# Mutating a minibinder against an Azospirillum DUF29 protein

The target is a DUF29 domain-containing protein from Azospirillum.

Target sequence: MPDTRLYDSDFFAWTQDQAGRLRRLAAERSNVDLDLENLAEEIEDMGNDTLDKIEGLVVQIIGHLLRLEHCPDVDPRRHWRSEVTAWRNTVKRRAKRSPTALNRLDLDELTEDAVAELTALYSDQAWVKGLPTSCAYRIDQVLDRDWWPANRHGLAE

Starting binder sequence: HLSLAELLWLRDILEHLLPARLRRFRSAARRDDDDGHGSRRARRRRRRRARRRAFRAFARRFDAYRRAIRREMRRYQ

Here is the predicted structure of the unmutated complex.
């Protein structure tokens, strides 16, 4: 049962490991009636899909944490917190099956994506001019259900 | 030629691949149904058709891999 335990405990890691092994086998064998490289790509794509879904959620979380920190408007704060809470729960659920996918997150890159979205959405508002160029938060803060940034304008959580 | 151990390993990979793909297709179907707002019905139908087409293509490839493995395993009887 060489790989069943990894599949169950870390699906993302399993996809990377199996794809690598398939590619090594493909390089070592000729005259095989089975497209090992294409199979490796299929397995790798499933891992990439897992990572893409987590990345998309983390971009939204970071973007809403930046809204909570930088935007002076009190009215949307309750809604934004409820959205972050829901997204944090979804990341936790997905990461439970693929914990090493979290290690592949580039928070600076995801912050750049979040800032680009906010700048486009709120281009007429002064607070978007003060957004960071790299991630202001640690991954443990981003995913902590109880952590919220302080608001720069003194608004309560 | 692939060894019997390698063929058993590939068969095991396929047995893990199918459930993971089914979860993916079920999750995508849920999102499309949730996204079905009024004037966007044609887009929802197109996405649903594309998703079904992609699943059928996967199923054909999956069956082809299984058949190839079975053929190779006949060497070892």
């Amino acid at each position: 049962m060489p790989d069943t335990r990894l599949y169950d405990s870390d699906f993302f890691a399993w996809t990377q490991d199996q794809a690598g092994r398939l590619r090594r086998l493909a390089a070592e064998r000729s005259n095989v009636d089975l497209d090992l490289e294409n199979l490796a790509e299929e397995i790798e794509d499933m891992g990439n899909d897992t990572l893409d879904k987590i990345e998309g959620l983390v971009v939204q979380i970071i973007g809403h944490l930046l809204r909570l920190e930088h935007c002076p408007d009190v009215d949307p704060r309750r809604h934004w917190r409820s959205e972050v809470t829901a997204w944090r729960n979804t990341v936790k659920r997905r990461a439970k099956r693929s914990p090493t996918a979290l290690n592949r997150l580039d928070l600076d890159e995801l912050t750049e994506d979040a800032v680009a979205e906010l700048t486009a959405l709120y281009s007429d508002q002064a607070w978007v001019k003060g957004l960071p160029t790299s991630c202001a938060y640690r991954i443990d803060q981003v995913l902590d259900r109880d952590w919220w940034p302080a608001n720069r304008h003194g608004l309560a959580e | 030629h692939l060894s019997l151990a390698e063929l058993l390993w590939l068969r095991d990979i396929l047995e893990h691949l199918l459930p993971a793909r089914l979860r993916r297709f079920r999750s995508a179907a849920r999102r499309d149904d949730d996204d079905g707002h009024g004037s966007r019905r044609a887009r929802r139908r197109r996405r649903r058709r594309a998703r079904r087409r992609a699943f059928r293509a996967f199923a054909r490839r999956f069956d082809a891999y299984r058949r190839a493995i079975r053929r190779e395993m006949r060497r070892y009887q």

All structures and binding effects described here are computed, and none has been measured.

## 1. S27Y

S27Y, in the binder's first helix, is predicted to bind about as well as the starting design. Serine has no consistent partner, whereas tyrosine lies against target K53 and hydrogen bonds to target R94. Both partners have long, flexible side chains, which may make these contacts worth little. The starting design remains the running best.

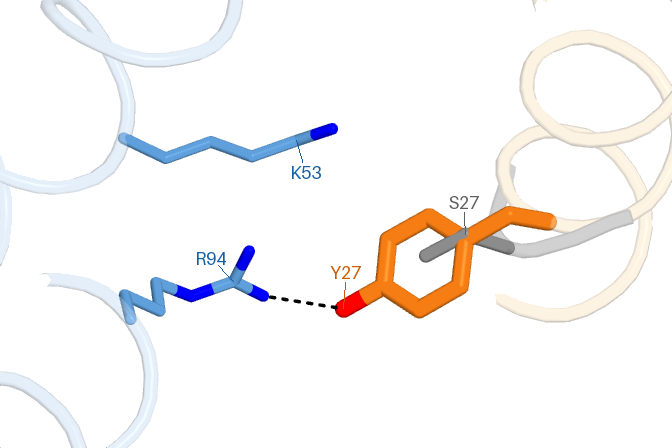
S27Y beside target K53 and R94, with the old side chain in gray, the new one in orange and target residues in blue. In every panel, a dashed line is a polar contact in that particular model; only those that persist from model to model count as bonds in the text.

## 2. E6Q

The calculation is indifferent to E6Q, also in the first helix. Glutamate forms a salt bridge with target R29, while neutral glutamine gives this up and only grazes target L25. Binder I69 also loses contact with target L34. The salt bridge appears dispensable, perhaps because water competes for both charges. The mutation is not kept.

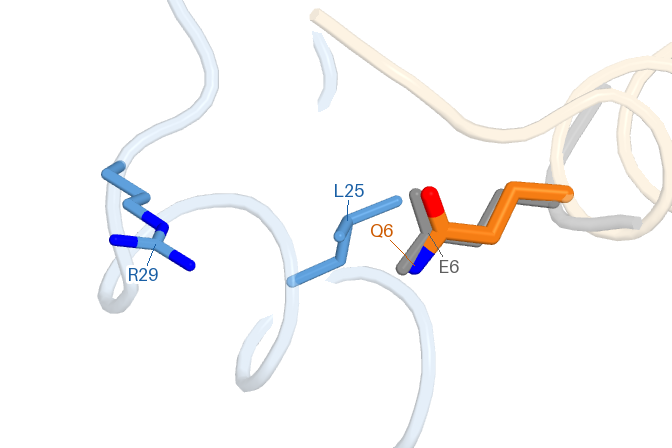
E6Q with target L25 and R29.

## 3. L2Y

L2Y, in the loop at the binder's N-terminus, is predicted to bind better. Leucine touches target L25, R29 and V32. Tyrosine keeps L25 and R29, leaves V32, and reaches N31, L34 and L36. The broad ring probably covers more of the leucine-rich surface in and around this target loop, shielding it from water.

Elsewhere, binder I13 trades target L22 for W14, binder L17 meets target E42, and binder Y65 meets target D35. This variant becomes the running best.

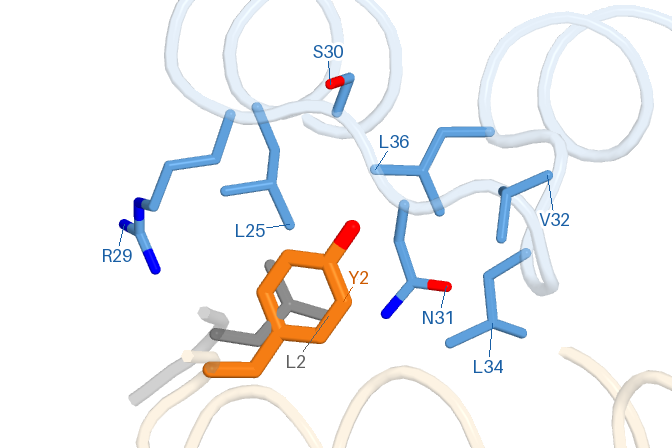
L2Y among target L25, R29, N31, V32, L34 and L36.

## 4. H16M

H16M, in the middle of the first helix, leaves predicted binding essentially unchanged. Histidine rests against target Y7 and W14, and methionine keeps both while extending to target P2. A flexible, nonpolar side chain seems an adequate substitute beside these aromatic rings in this variant, but the added reach brings no evident benefit. The running best keeps histidine.

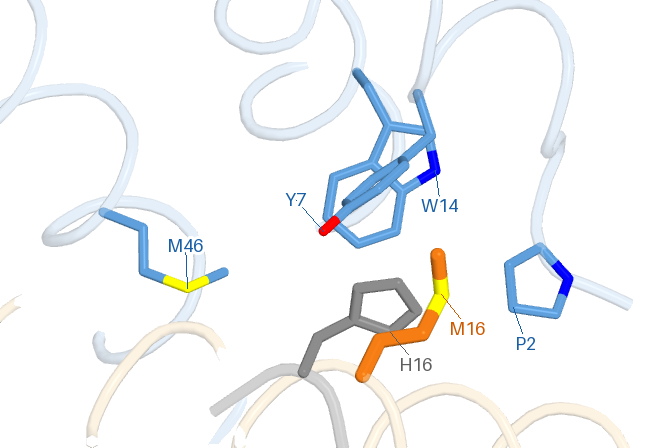
H16M near target P2, Y7 and W14.

## 5. P19E

The calculation favors P19E, a little further along the first helix. Proline makes no lasting contact with the target, whereas glutamate lies against target Y7. Nearby, binder H16 gains a backbone hydrogen bond with Y7, binder A20 meets target F11, and binder I13 returns from target W14 to L22. Binder W9 loses contact with target M1 and P2.

The benefit plausibly comes from seating this stretch of helix better against Y7 and F11. Removing proline, which interrupts a helix's backbone hydrogen bonding, may contribute. The running best is now L2Y+P19E.

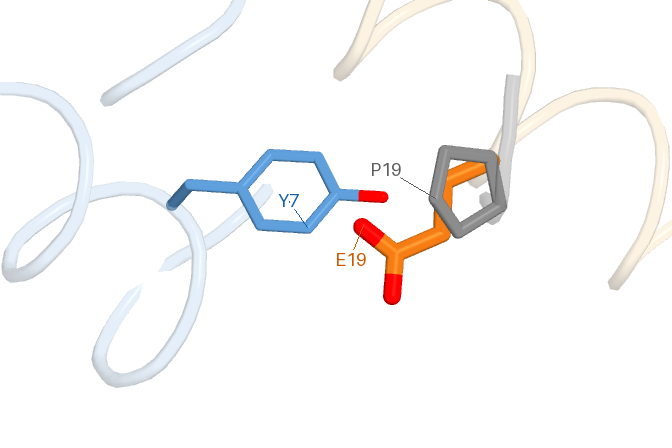
P19E beside target Y7, with the old binder laid onto the new pose.

## 6. H16M

Applied to L2Y+P19E, H16M is predicted to be damaging. Methionine preserves histidine's contacts with target T4, Y7 and W14, along with the backbone hydrogen bond to Y7, and adds target P2. The losses lie elsewhere: binder I13 leaves target I43, and binder L17 leaves target E42. Binder W9 and D12, meanwhile, pick up contacts at the target's N-terminus.

One reading is that, with E19 present, methionine draws the helix toward that terminus at the expense of more useful packing. The same mutation was neutral with P19, so its effect seems to depend on its neighbors. H16 stays.

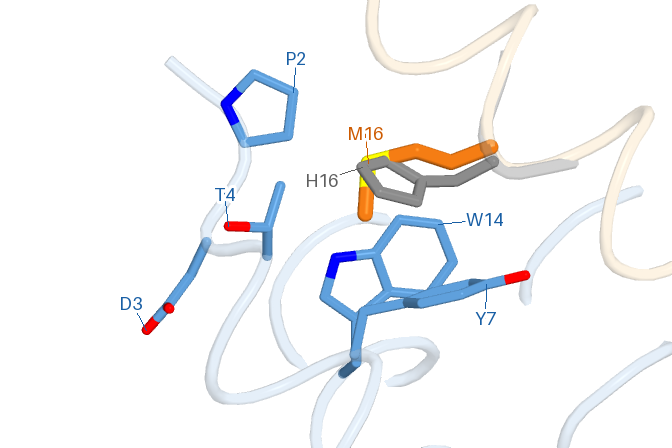
H16M with target P2, T4, Y7 and W14.

## 7. R47A

R47A, in the binder's second helix, is predicted to be tolerated, without any gain. Neither arginine nor alanine holds a contact with the target, and alanine suits a helix well. Removing a charge away from the interface appears to matter little, and the running best is unchanged.

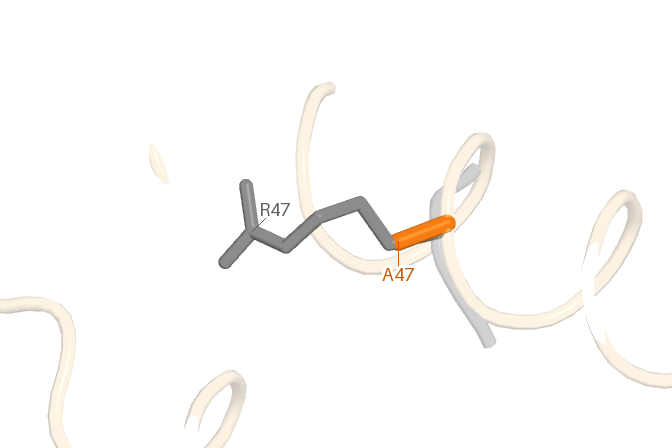
R47A, with no target residue close enough to be drawn.

## 8. R61L

By the model, the R61L variant is less likely to bind. Arginine reaches from the second helix to form a salt bridge with target E42. Leucine, shorter and uncharged, only brushes target N38 and E42, a polar patch that offers it little.

Binder I13 gains target L39, and binder Y65 gains a hydrogen bond to the backbone of target D35, but these apparently do not make up for the lost charge pair. R61 is retained.

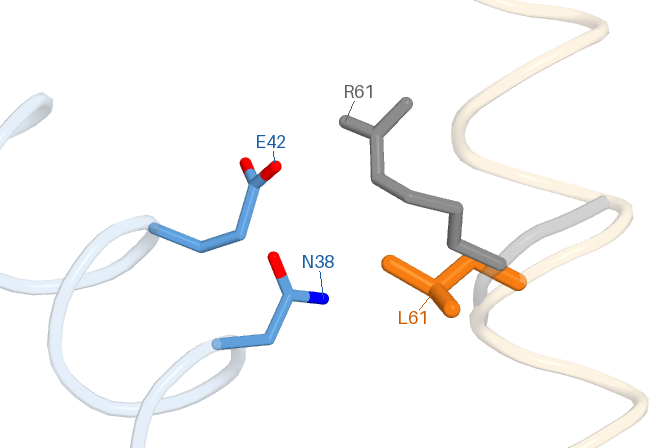
R61L facing target N38 and E42.

## 9. A68I

A68I, later in the second helix, is expected to hurt binding. Alanine already touches target D33 and L34, and isoleucine finds no new partner. Around it the interface rearranges: binder R61 hydrogen bonds to target N38 and binder F62 meets target L39 and E42, while binder I13 loses target L22 and binder E72 loses its hydrogen bond to target N31.

The likely explanation is that the helix sits close to the target loop here, so a bulky, branched side chain forces it to shift. Alanine stays.

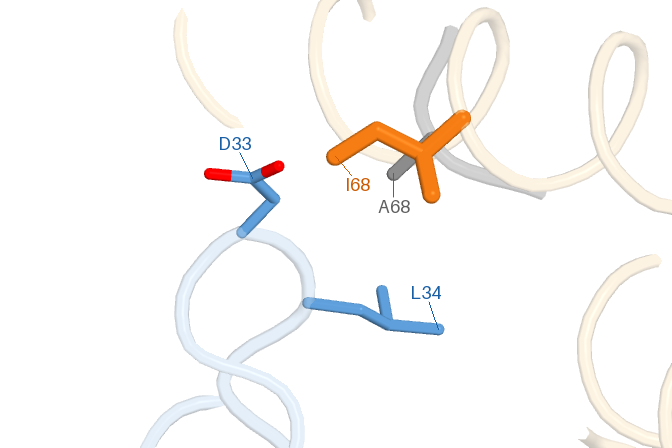
A68I against target D33 and L34.

## 10. E6Q

On the L2Y+P19E background, E6Q makes no appreciable difference to predicted binding. The salt bridge to target R29 again disappears, and glutamine settles against target L25. Binder Y2 picks up R29 and binder Y65 hydrogen bonds to target E42, which may compensate. Position 6 evidently does not need its charge in either background, but the running best keeps E6.

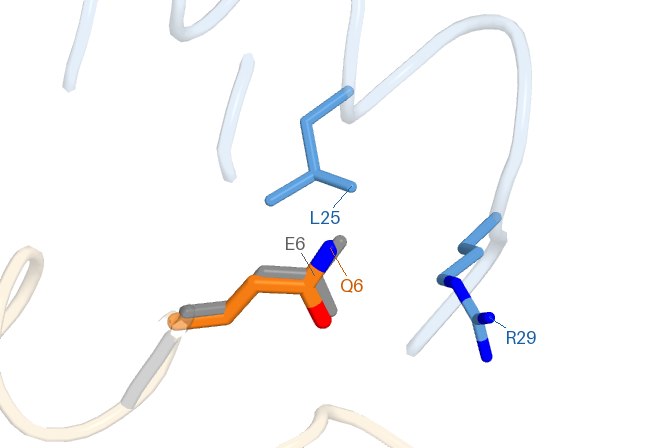
E6Q next to target L25 and R29.

## 11. E19I

The E19I variant is predicted to bind worse. Glutamate lies against target Y7, but isoleucine scarcely reaches it. The contacts that arrived with P19E also go: binder H16's backbone hydrogen bond with Y7, binder A20's contact with target F11 and binder I13's with target L22. Instead, I13 turns to target W14, and binder W9 and D12 touch target P2.

The helix thus returns toward the arrangement it had with proline, which suggests that simply removing proline is not enough. Glutamate's longer side chain, unbranched near the backbone, may fit better beside Y7. E19 is kept.

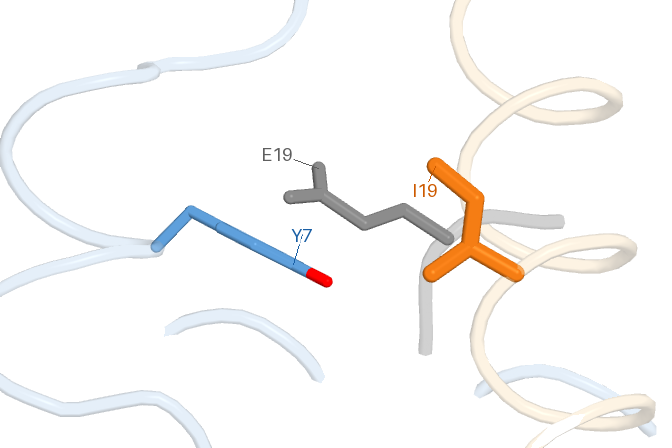
E19I alongside target Y7.

## 12. R71F

The calculation neither favors nor disfavors R71F, near the end of the second helix. Arginine forms a salt bridge with target D33, while phenylalanine finds no regular partner. Binder Y2 gains target R29, and binder W9 gains target M1. The salt bridge to this loop residue seems to contribute little, and the mutation is not carried forward.

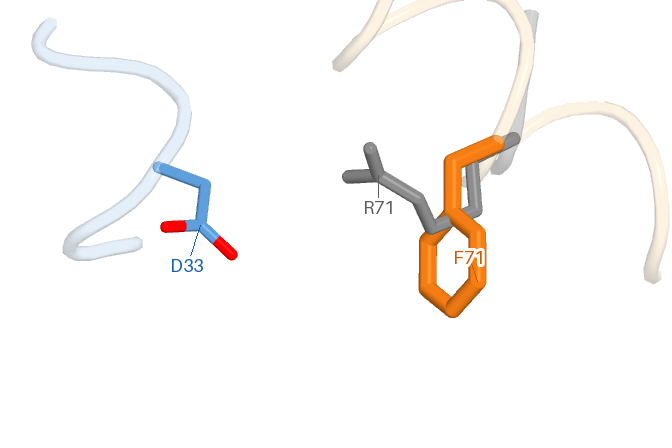
R71F near target D33.

## 13. Y2F

Y2F, in the N-terminal loop, is predicted to be tolerated, with no advantage. Phenylalanine keeps tyrosine's contacts with target L25, N31, L34 and L36 and also touches R29. Binder H1 adds a backbone hydrogen bond with R29, binder W9 meets target L25, and binder Y65 hydrogen bonds to target E42.

Since the hydroxyl can go without a predicted cost, the aromatic ring is probably what made L2Y useful. The running best keeps tyrosine.

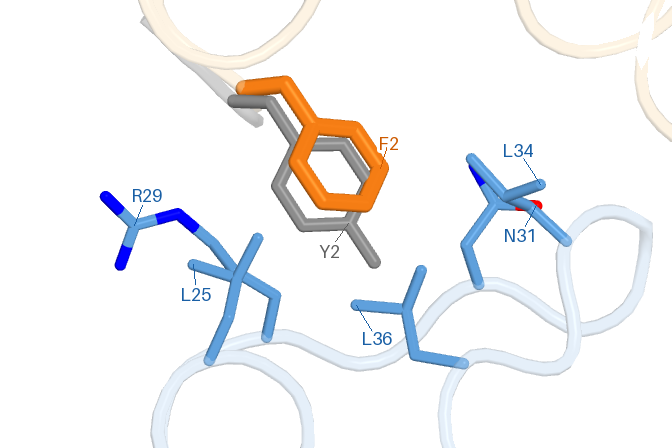
Y2F among target L25, R29, N31, L34 and L36.

## 14. R61D

R61D, in the second helix, is disfavored by the calculation. Arginine's salt bridge to target E42 is lost, and the short aspartate makes no stable contact while bringing a negative charge toward an acidic partner. Further away, binder E72 loses its hydrogen bond to target N31, and binder R31 is no longer close to target R94.

Leucine and aspartate have little in common, yet both are predicted to hurt, pointing to the missing salt bridge as the shared cause. R61 stays.

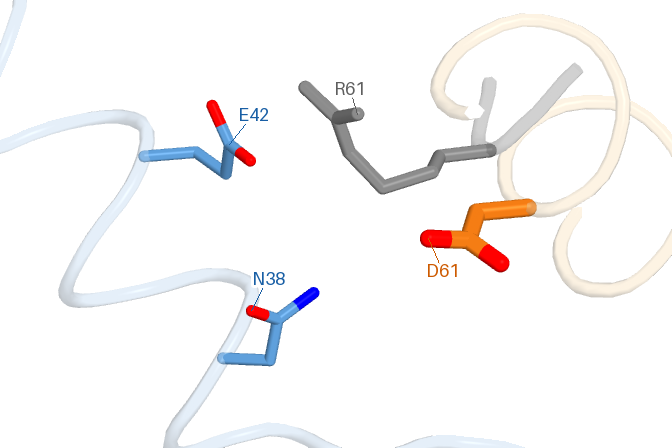
R61D opposite target N38 and E42.

## 15. R31E

Predicted binding holds level with R31E, late in the first helix. Arginine sits near the like charges of target K53 and R94, and glutamate replaces that repulsion with a salt bridge to R94. The contacts alone do not explain why this brings no gain. Together with S27Y, it suggests that this basic patch has little influence. The running best is unchanged.

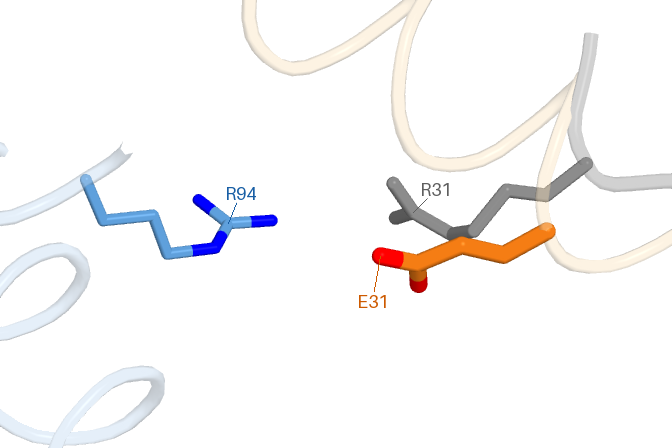
R31E beside target R94.

## 16. R71Y

R71Y, in the second helix, is expected neither to help nor to hurt. Like phenylalanine, tyrosine gives up the salt bridge to target D33 and forms no consistent contact of its own, while binder Y2 gains target R29. The agreement between the two aromatic variants supports the view that this salt bridge is optional. The mutation is not kept.

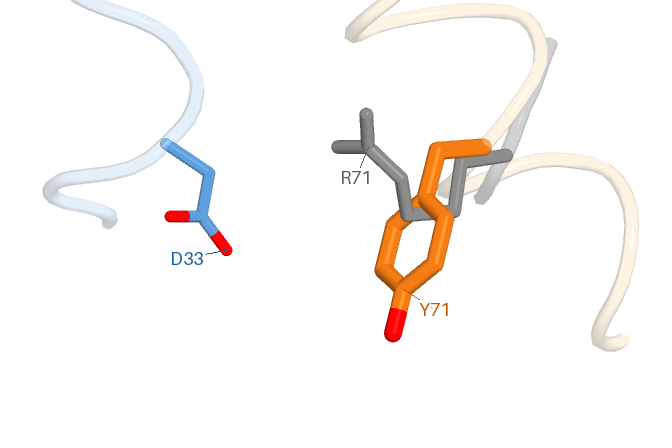
R71Y with target D33.

## The final design

The best design overall is L2Y+P19E. It is predicted to bind far better than the starting design, and the model is confident in its interface.

Final binder sequence: HYSLAELLWLRDILEHLLEARLRRFRSAARRDDDDGHGSRRARRRRRRRARRRAFRAFARRFDAYRRAIRREMRRYQ

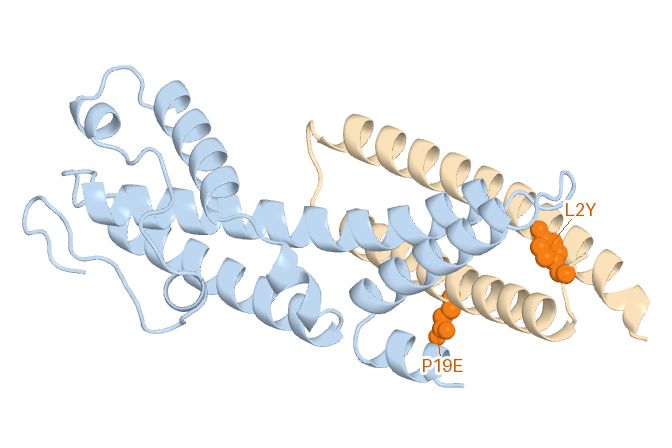
The whole final complex, with the target in pale blue, the binder in pale orange and the side chains that differ from the start as orange spheres.

## What this target wants from a binder

The predictions favor a largely nonpolar face on the first helix. Binder W9, L10, I13, L14 and L17 cover target L22, L36, L39 and I43, with W9 also hydrogen bonding to target Q18. From the second helix, binder Y65 and I69 meet target L34. None of these binder positions was mutated, so their importance is inferred from the modelled structure, as is that of the salt bridges from binder R21 and R24 to target E42 and D49.

Among the tested positions, the calculation favors an aromatic ring at binder position 2, either tyrosine or phenylalanine, against target L25, L34 and L36. It prefers glutamate at 19 and, with it, histidine at 16, both beside target Y7. It also favors arginine at 61 to pair with target E42, and a small side chain at 68 against target D33 and L34.

The predictions argue against proline or isoleucine at binder position 19, methionine at 16 alongside E19, loss of the positive charge at 61, and added bulk at 68. Charge pairs are not equally valuable: those with target R29 and D33 can each be removed without a predicted cost, and new polar contacts with target R94 bring no predicted gain.